# Side-chain replacements in a minibinder against a DUF2267 protein

The target is a DUF2267 domain-containing protein from Alphaproteobacteria.

Target sequence: MAHISLIDKSMHKTYSWLYEIEEHMGWDEGNEGRALSLLKSTLHRLRDNLLINDLAHFAAQLPVLVRGLLFEAWNPDHTPVKDRKHGEFLAAVLHGLPETHKNIDIEEGVKAIFKTLYYKIDPLEVEKLKKVLPDSIKVLLP

Starting binder sequence: EKKYVIYAELISRKVGEEWLVSLDLSLSDKKTGEIIGRKRIRKEFPPNSKEAKELEKKLRNYIKELAEELKDVEVVEVQ

The predicted pose of the binder on its target:
């Protein structure tokens, strides 16, 4: 079987993010599915809180497969949502998880995703994202 | 005709008030794509640390050495 280098690099890059999430959560190997669902749900609620230009800027910083996850099932007619309290954001992220993954400290989970962003993309670009997020979400970033 | 691929991701940049140097390696079977193993070398340093620059240089050389020494292994750097 021949491997296409771009596709293979993209898969590795995606797994590298999942491993980083496991590290920040203190999860053992084999939790990639949990990490993936947490990543996807968090990115979806972040996306839904952003104006389209800010979303485009953020998306440009992501590896290609993670960017694909960001835009899955996006309905721009309903954005931006306005999460006025961080609990509203957290509840939405928790709701987006498969039932078998909901046994989690969701605030810890979301903070781990934001920490992963700081480790995996340019921290200056994460600071730009922070500036355009609602105050209710900013408290979850380091 | 390589049997294995090592994906190497080296990060050296400021995170918070520290400088992060981190190398993530994953070993994959080239035919199946199965990840067989992984390894991480990671250390944080004060800002402007000479030790961080030296570790980064050592890790870059290590990646080159892997590519030269392992005959059945293709080494692919990932940004």
């Amino acid at each position: 079987m021949a491997h296409i280098s771009l596709i293979d690099k993209s898969m590795h890059k995606t797994y590298s993010w999942l491993y980083e999430i496991e590290e920040h959560m203190g999860w053992d190997e084999g939790n990639e599915g949990r990490a993936l669902s947490l990543l996807k749900s968090t990115l979806h609620r972040l996306r839904d809180n952003l104006l389209i230009n800010d979303l485009a800027h953020f998306a440009a910083q992501l590896p290609v497969l993670v960017r694909g996850l960001l835009f899955e099932a996006w309905n721009p007619d309903h954005t931006p949502v306005k999460d006025r309290k961080h609990g509203e954001f957290l509840a939405a992220v928790l709701h987006g998880l498969p039932e078998t993954h909901k046994n989690i400290d969701i605030e810890e989970g979301v903070k781990a995703i934001f920490k992963t962003l700081y480790y995996k993309i340019d921290p200056l670009e994460v600071e730009k994202l922070k500036k355009v997020l609602p105050d209710s979400i900013k408290v979850l970033l380091p | 005709e390589k049997k294995y691929v090592i994906y190497a991701e080296l990060i050296s940049r400021k995170v918070g008030e520290e400088w992060l140097v981190s190398l993530d390696l994953s070993l994959s079977d080239k035919k199946t794509g199965e990840i067989i193993g992984r390894k991480r070398i990671r250390k944080e340093f004060p800002p402007n640390s000479k030790e961080a620059k030296e570790l980064e240089k050592k890790l870059r050389n290590y990646i080159k050495e892997l590519a030269e020494e392992l005959k059945d292994v293709e080494v692919v750097e990932v940004q």

All structures here are computed, and every effect on binding is a prediction rather than a measurement.

## Variant 1: D24P

In the starting binder, the first template, D24 on strand 2 forms a salt bridge with target K120 but lies near the like-charged target E20. Replacing it with proline is expected to reduce affinity, so aspartate stays.

The variant has no reliably modelled bound position. Proline lacks the backbone NH used in strand pairing and probably distorts the sheet.

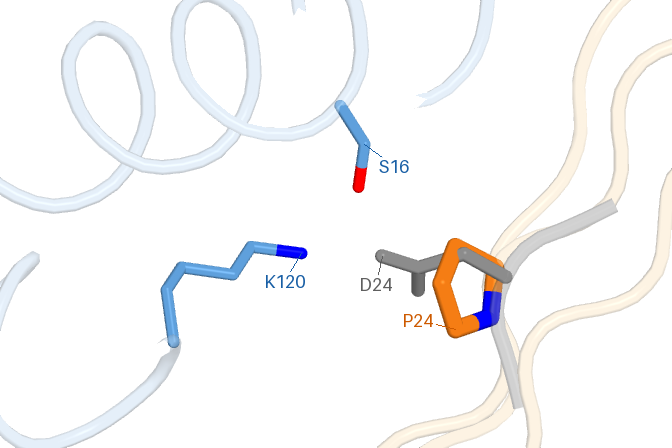
D24P with target S16 and K120, showing the old side chain in gray, the new one in orange and target residues in blue. Throughout, dashed lines are the polar contacts of just the one model drawn; the discussion ignores those that don't recur across predictions.

## Variant 2: K14L/R40V

Binder K14 on strand 1 only grazes target P123, while R40 on strand 3 forms a salt bridge with target E20. The pair of replacements is predicted to diminish binding sharply and is discarded.

No convincing bound arrangement emerges. Valine cannot pair with a carboxylate, a plausible cause, although this variant does not separate the two replacements.

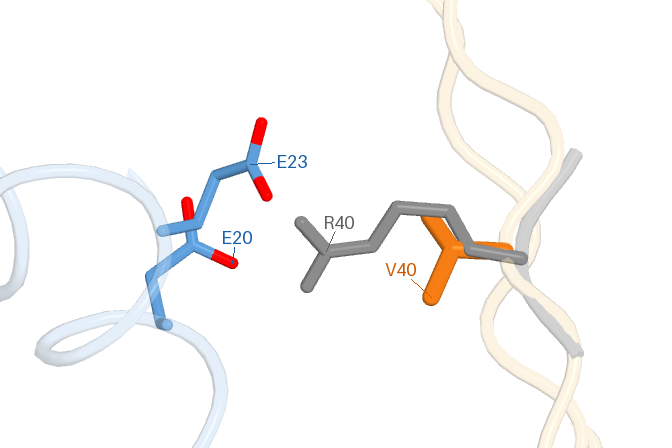
R40V with target E20 and E23.

## Variant 3: Y7L

Binder Y7 on strand 1 rests against target H12. With leucine here, the modelled interaction gets weaker, and the template keeps tyrosine.

Leucine still touches H12, and binder R40 now lies near the like-charged target K120. A broad aromatic ring may cover this helical surface better than a shorter, branched side chain.

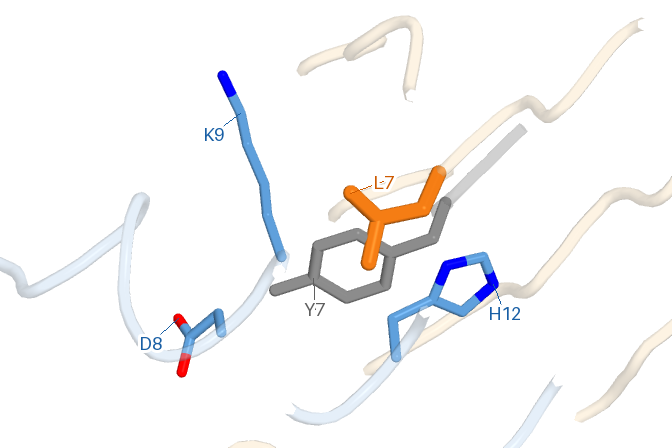
Y7L with target D8, K9 and H12.

## Variant 4: E9D/K31A

Binder E9 on strand 1 forms salt bridges with target K13 and K120 and a hydrogen bond with target S16. The binder's loop residue K31 has no steady partner. Together the replacements are expected to hurt, and neither is kept.

D9 retains only the bridge to K13, A31 brushes target M1, and binder R38 loses target E29. Aspartate's shorter reach is a likely cause, though K31A may contribute.

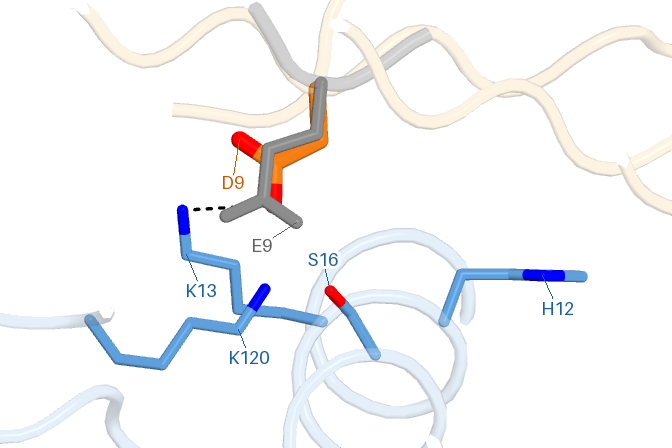
E9D with target H12, K13, S16 and K120.

## Variant 5: R40H

Binder R40, the salt-bridge partner of target E20, now changes alone. Histidine is expected to reduce affinity greatly, so arginine remains.

The binder can no longer be placed on the target with confidence. Histidine is shorter and mostly neutral, which suggests that this acidic patch calls for a long, positive side chain.

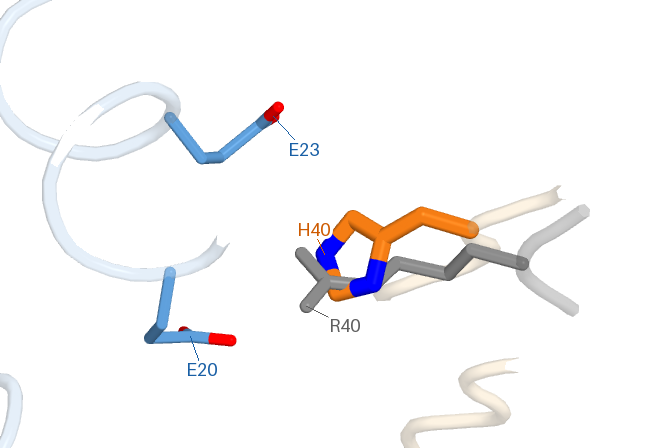
R40H with target E20 and E23.

## Variant 6: R13K/G33K

Binder R13 on strand 1 donates hydrogen bonds to the backbone of target Y119 and I121 and lies against P123. Binder G33, in a loop, makes no lasting contact. The combination is predicted to boost binding and becomes the template.

Binder K13 preserves those contacts, adds a bond to the backbone of target Y118 and leans on Y119. K33 forms a salt bridge with target D8, while binder V78 loses contact with target K13. Either the new charge pair or lysine's fit among the backbone carbonyls could explain the gain.

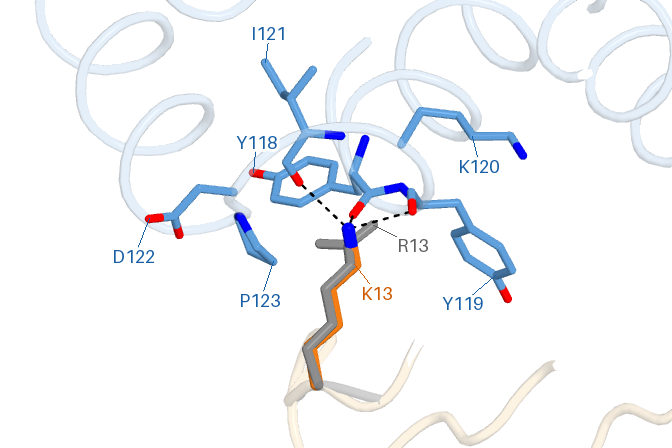
R13K with target Y118, Y119, I121 and P123.

## Variant 7: V15L/K30R/A67P

Binder V15 on strand 1 touches target Y119, whereas K30 in a loop and A67 in the binder's helix have no stable target contacts. The modelled interaction gets stronger, and all three replacements enter the template.

L15 spreads across target Y118, Y119 and P123, and the backbone of binder G16 bonds to Y118, although binder R40 loses a bridge to target E23. R30 merely skims target A2 and I4, and P67 stays out of contact. Fuller hydrophobic packing by leucine is plausible, but its share is not isolated.

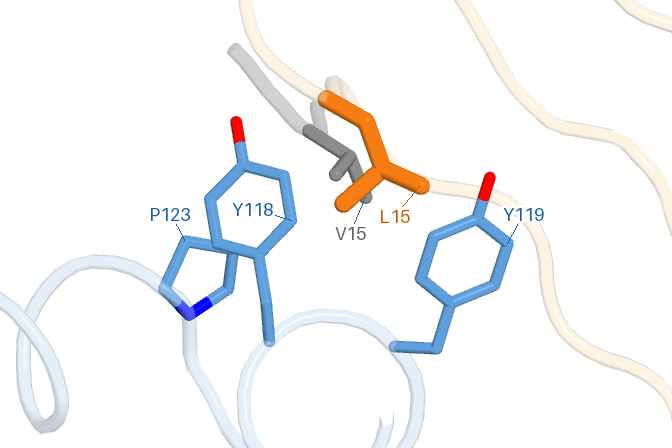
V15L with target Y118, Y119 and P123.

## Variant 8: Q79A

The binder's C-terminal Q79 bonds through its backbone to target K13. Alanine leaves predicted affinity about the same and is not adopted.

The hydrogen bond persists, presumably because it does not depend on the side chain.

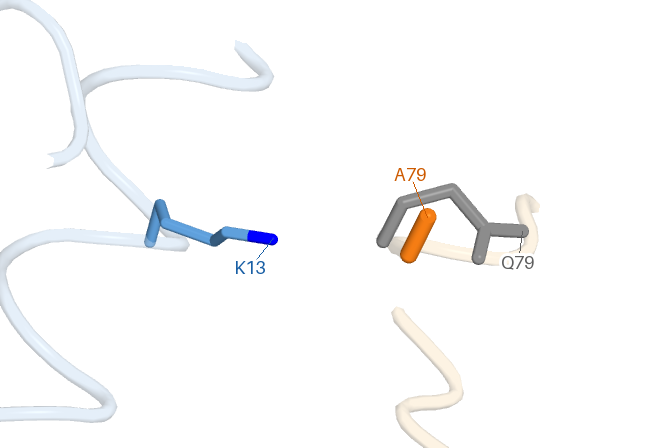
Q79A with target K13.

## Variant 9: R38K

Binder R38 on strand 3 lies against target Y19 and E29 and forms salt bridges with E22 and E29. Lysine is expected neither to help nor to hurt, and the template stands.

K38 keeps the Y19 contact and the E29 bridge but loses E22, and binder G16 loses its bond to target Y118. The E22 bridge therefore seems dispensable.

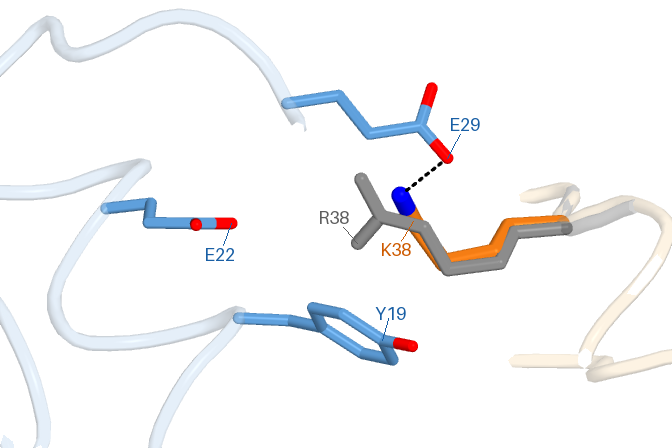
R38K with target Y19, E22 and E29.

## Variant 10: Y7M/I11A/R40T

In the template, Y7 touches target I4 and H12, I11 on strand 1 grazes target Y119 and K120, and R40 pairs with target E20. Predicted binding diminishes with these replacements, and all are dropped.

M7 contacts target I4, D8, K9 and H12, but A11 and T40 have no steady partners. Binder E9 trades target S16 and K120 for H12, while binder D24 and S26 gain hydrogen bonds. The lost charge at position 40 probably outweighs the new contacts, in line with R40H, though the other replacements may matter.

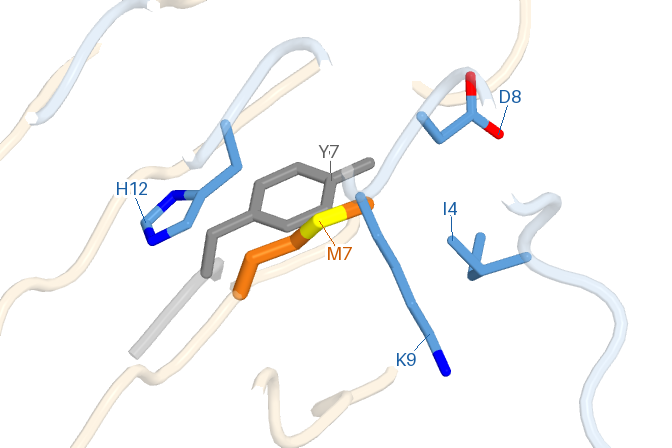
Y7M with target I4, D8, K9 and H12.

## Variant 11: K13M/V78M

Binder K13 bonds to the backbone of target Y118, Y119 and I121, and V78, near the binder's C terminus, touches target K13. The modelled interaction is essentially unchanged, so neither methionine is retained.

M13 loses those bonds but still rests on target Y119 and P123. M78 shifts to target H12, and binder G16 releases target Y118. Packing may be enough at position 13, unless the two replacements offset each other.

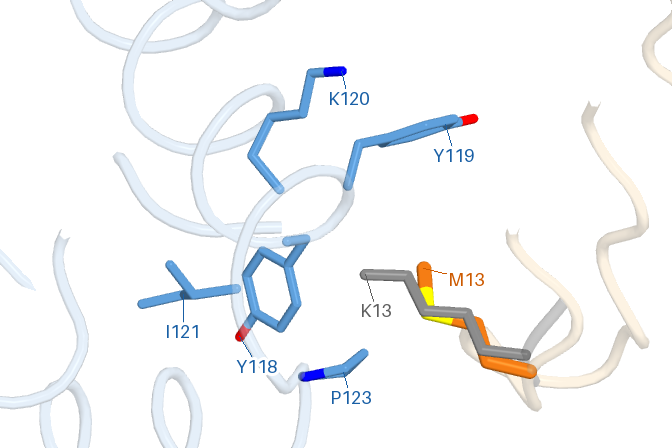
K13M with target Y118, Y119, I121 and P123.

## Variant 12: S26I

Binder S26 on strand 2 scarcely reaches target H12 and Y19. Isoleucine is expected to enhance affinity and joins the template.

I26 settles against target Y15 and S16. Binder S28 gains a hydrogen bond to target H12, and binder R38 a bridge to target E32. Isoleucine probably fills an underpacked space, and its β-branched shape suits a strand.

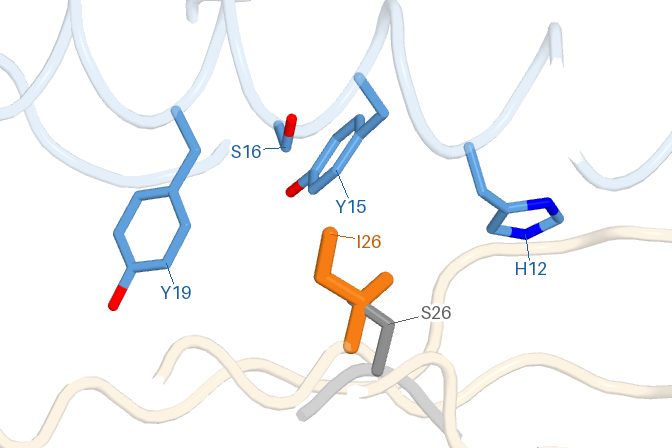
S26I with target H12, Y15, S16 and Y19.

## Variant 13: K39I

Binder K39 on strand 3 makes only glancing contact with target Y19. The replacement is expected to hurt, so lysine stays.

I39 has no steady target contact. So small a change at the interface does not explain the result.

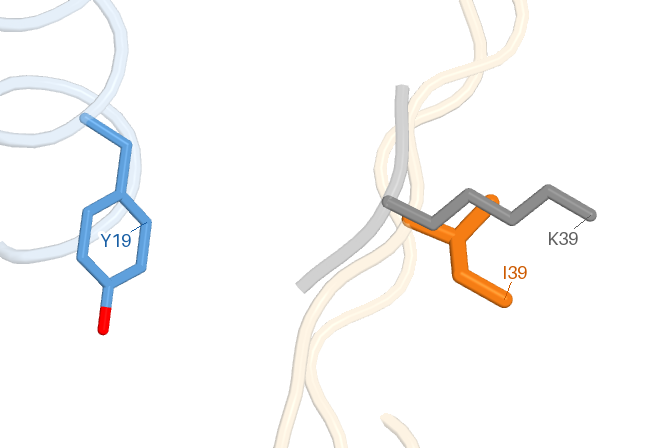
K39I with target Y19.

## Variant 14: I26L/R42K

Binder I26 contacts target Y15 and S16, while R42 on strand 3 pairs with target E20 and lies against Y119. The modelled interaction gets much weaker, and the template is unchanged.

L26 shifts to target H12 and Y19. K42 keeps both of arginine's partners and adds target E23, while binder R38 loses target E32. These contacts do not readily explain so large a loss. Isoleucine's branching or arginine's flat guanidinium group may matter, but their effects cannot be separated.

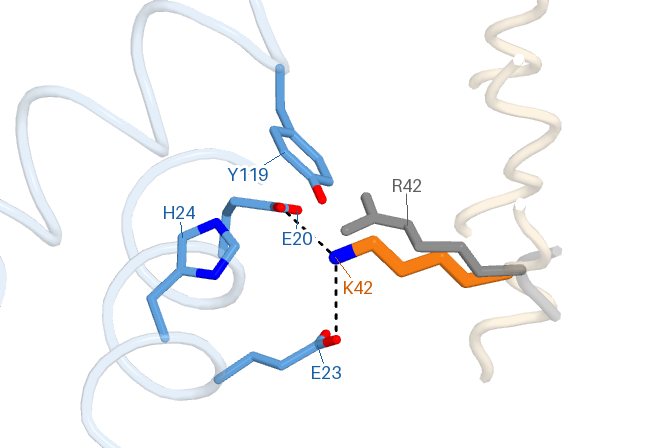
R42K with target E20, E23, H24 and Y119.

## Variant 15: E9D

Binder E9, which links target K13, S16 and K120, is now replaced alone. Aspartate is predicted to diminish binding and is not carried forward.

D9 keeps the salt bridges but loses the hydrogen bond to S16, which also disappears in variant 4. Since the charge is the same, glutamate's extra reach appears to be what counts.

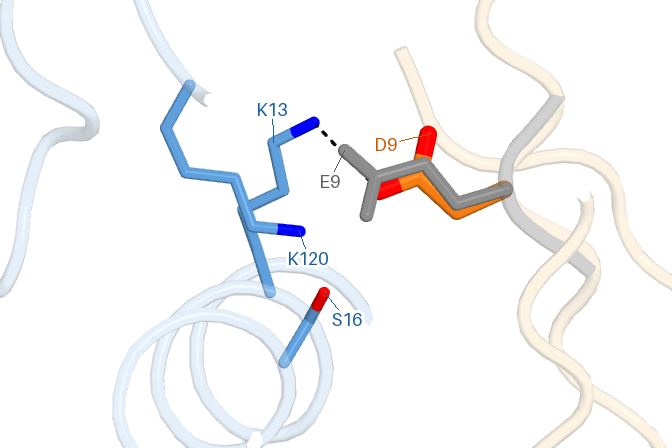
E9D with target K13, S16 and K120.

## Variant 16: L15A

Binder L15 covers target Y118, Y119 and P123. Trimming it to alanine is expected to reduce affinity, so leucine remains.

A15 only brushes Y118, and binder V76 loses contact with target K9. This single replacement supports the idea that the aromatic patch rewards hydrophobic bulk.

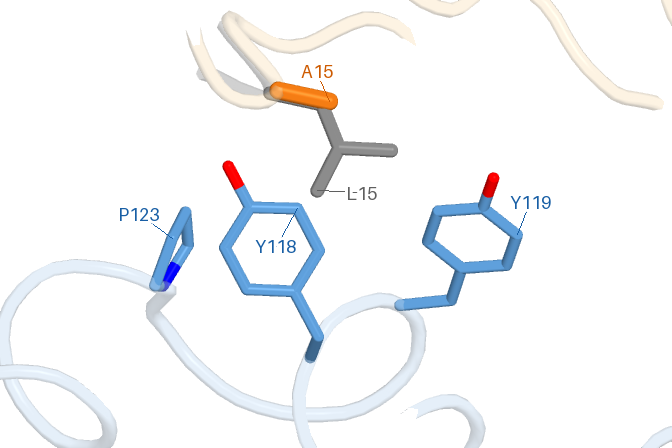
L15A with target Y118, Y119 and P123.

## Variant 17: R38H/V78I

In this template, R38 touches target Y15, Y19 and E29, hydrogen-bonds to Y15 and pairs with E22 and E32. Binder V78 just grazes target K9. The replacements are expected to help, and both are kept.

H38 rests against target Y19 and E29 and hydrogen-bonds to E29, while I78 contacts target K9, H12 and K13. Binder R40 gains a bridge to target E23, and binder D24 loses both its bridge to target K120 and its unfavorable approach to E20. Broader packing by isoleucine or a compact fit by histidine could be responsible.

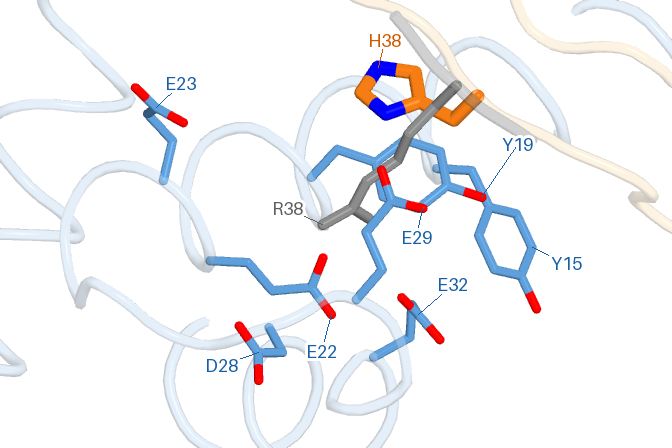
R38H with target Y15, Y19, E22, E29 and E32.

## What the predictions favor

Variant 17 is the best design, carrying R13K/V15L/S26I/K30R/G33K/R38H/A67P/V78I. It is predicted to bind far better than the starting binder, with a confidently modelled interface.

Final binder sequence: EKKYVIYAELISKKLGEEWLVSLDLILSDRKTKEIIGHKRIRKEFPPNSKEAKELEKKLRNYIKELPEELKDVEVVEIQ

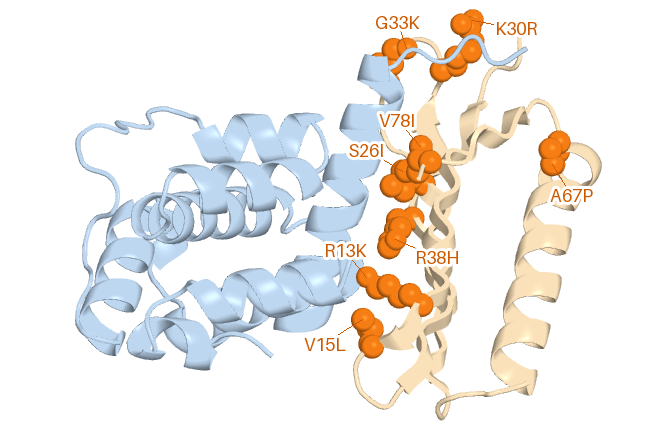
The final complex, with the target in pale blue, the binder in pale orange and side chains that differ from the start as orange spheres.

The predictions favor a binder sheet that fits closely against the target's helices. Single replacements support tyrosine at binder position 7 beside target H12, leucine at 15 over target Y118, Y119 and P123, and isoleucine at 26 against target Y15 and S16. They also favor long charged side chains: glutamate at 9 for target K13, S16 and K120, and especially arginine at 40 for target E20 and E23.

Binder K13, K33, H38, R42 and I78 also sit in the modelled interface, but their support comes only from combined replacements. R30 and P67 may simply be passengers, and position 79 tolerates alanine.

The predictions argue against proline at binder position 24, isoleucine at 39, shorter side chains at 7, 9 or 15, loss of the positive charge at 40, and the seemingly conservative pair I26L/R42K.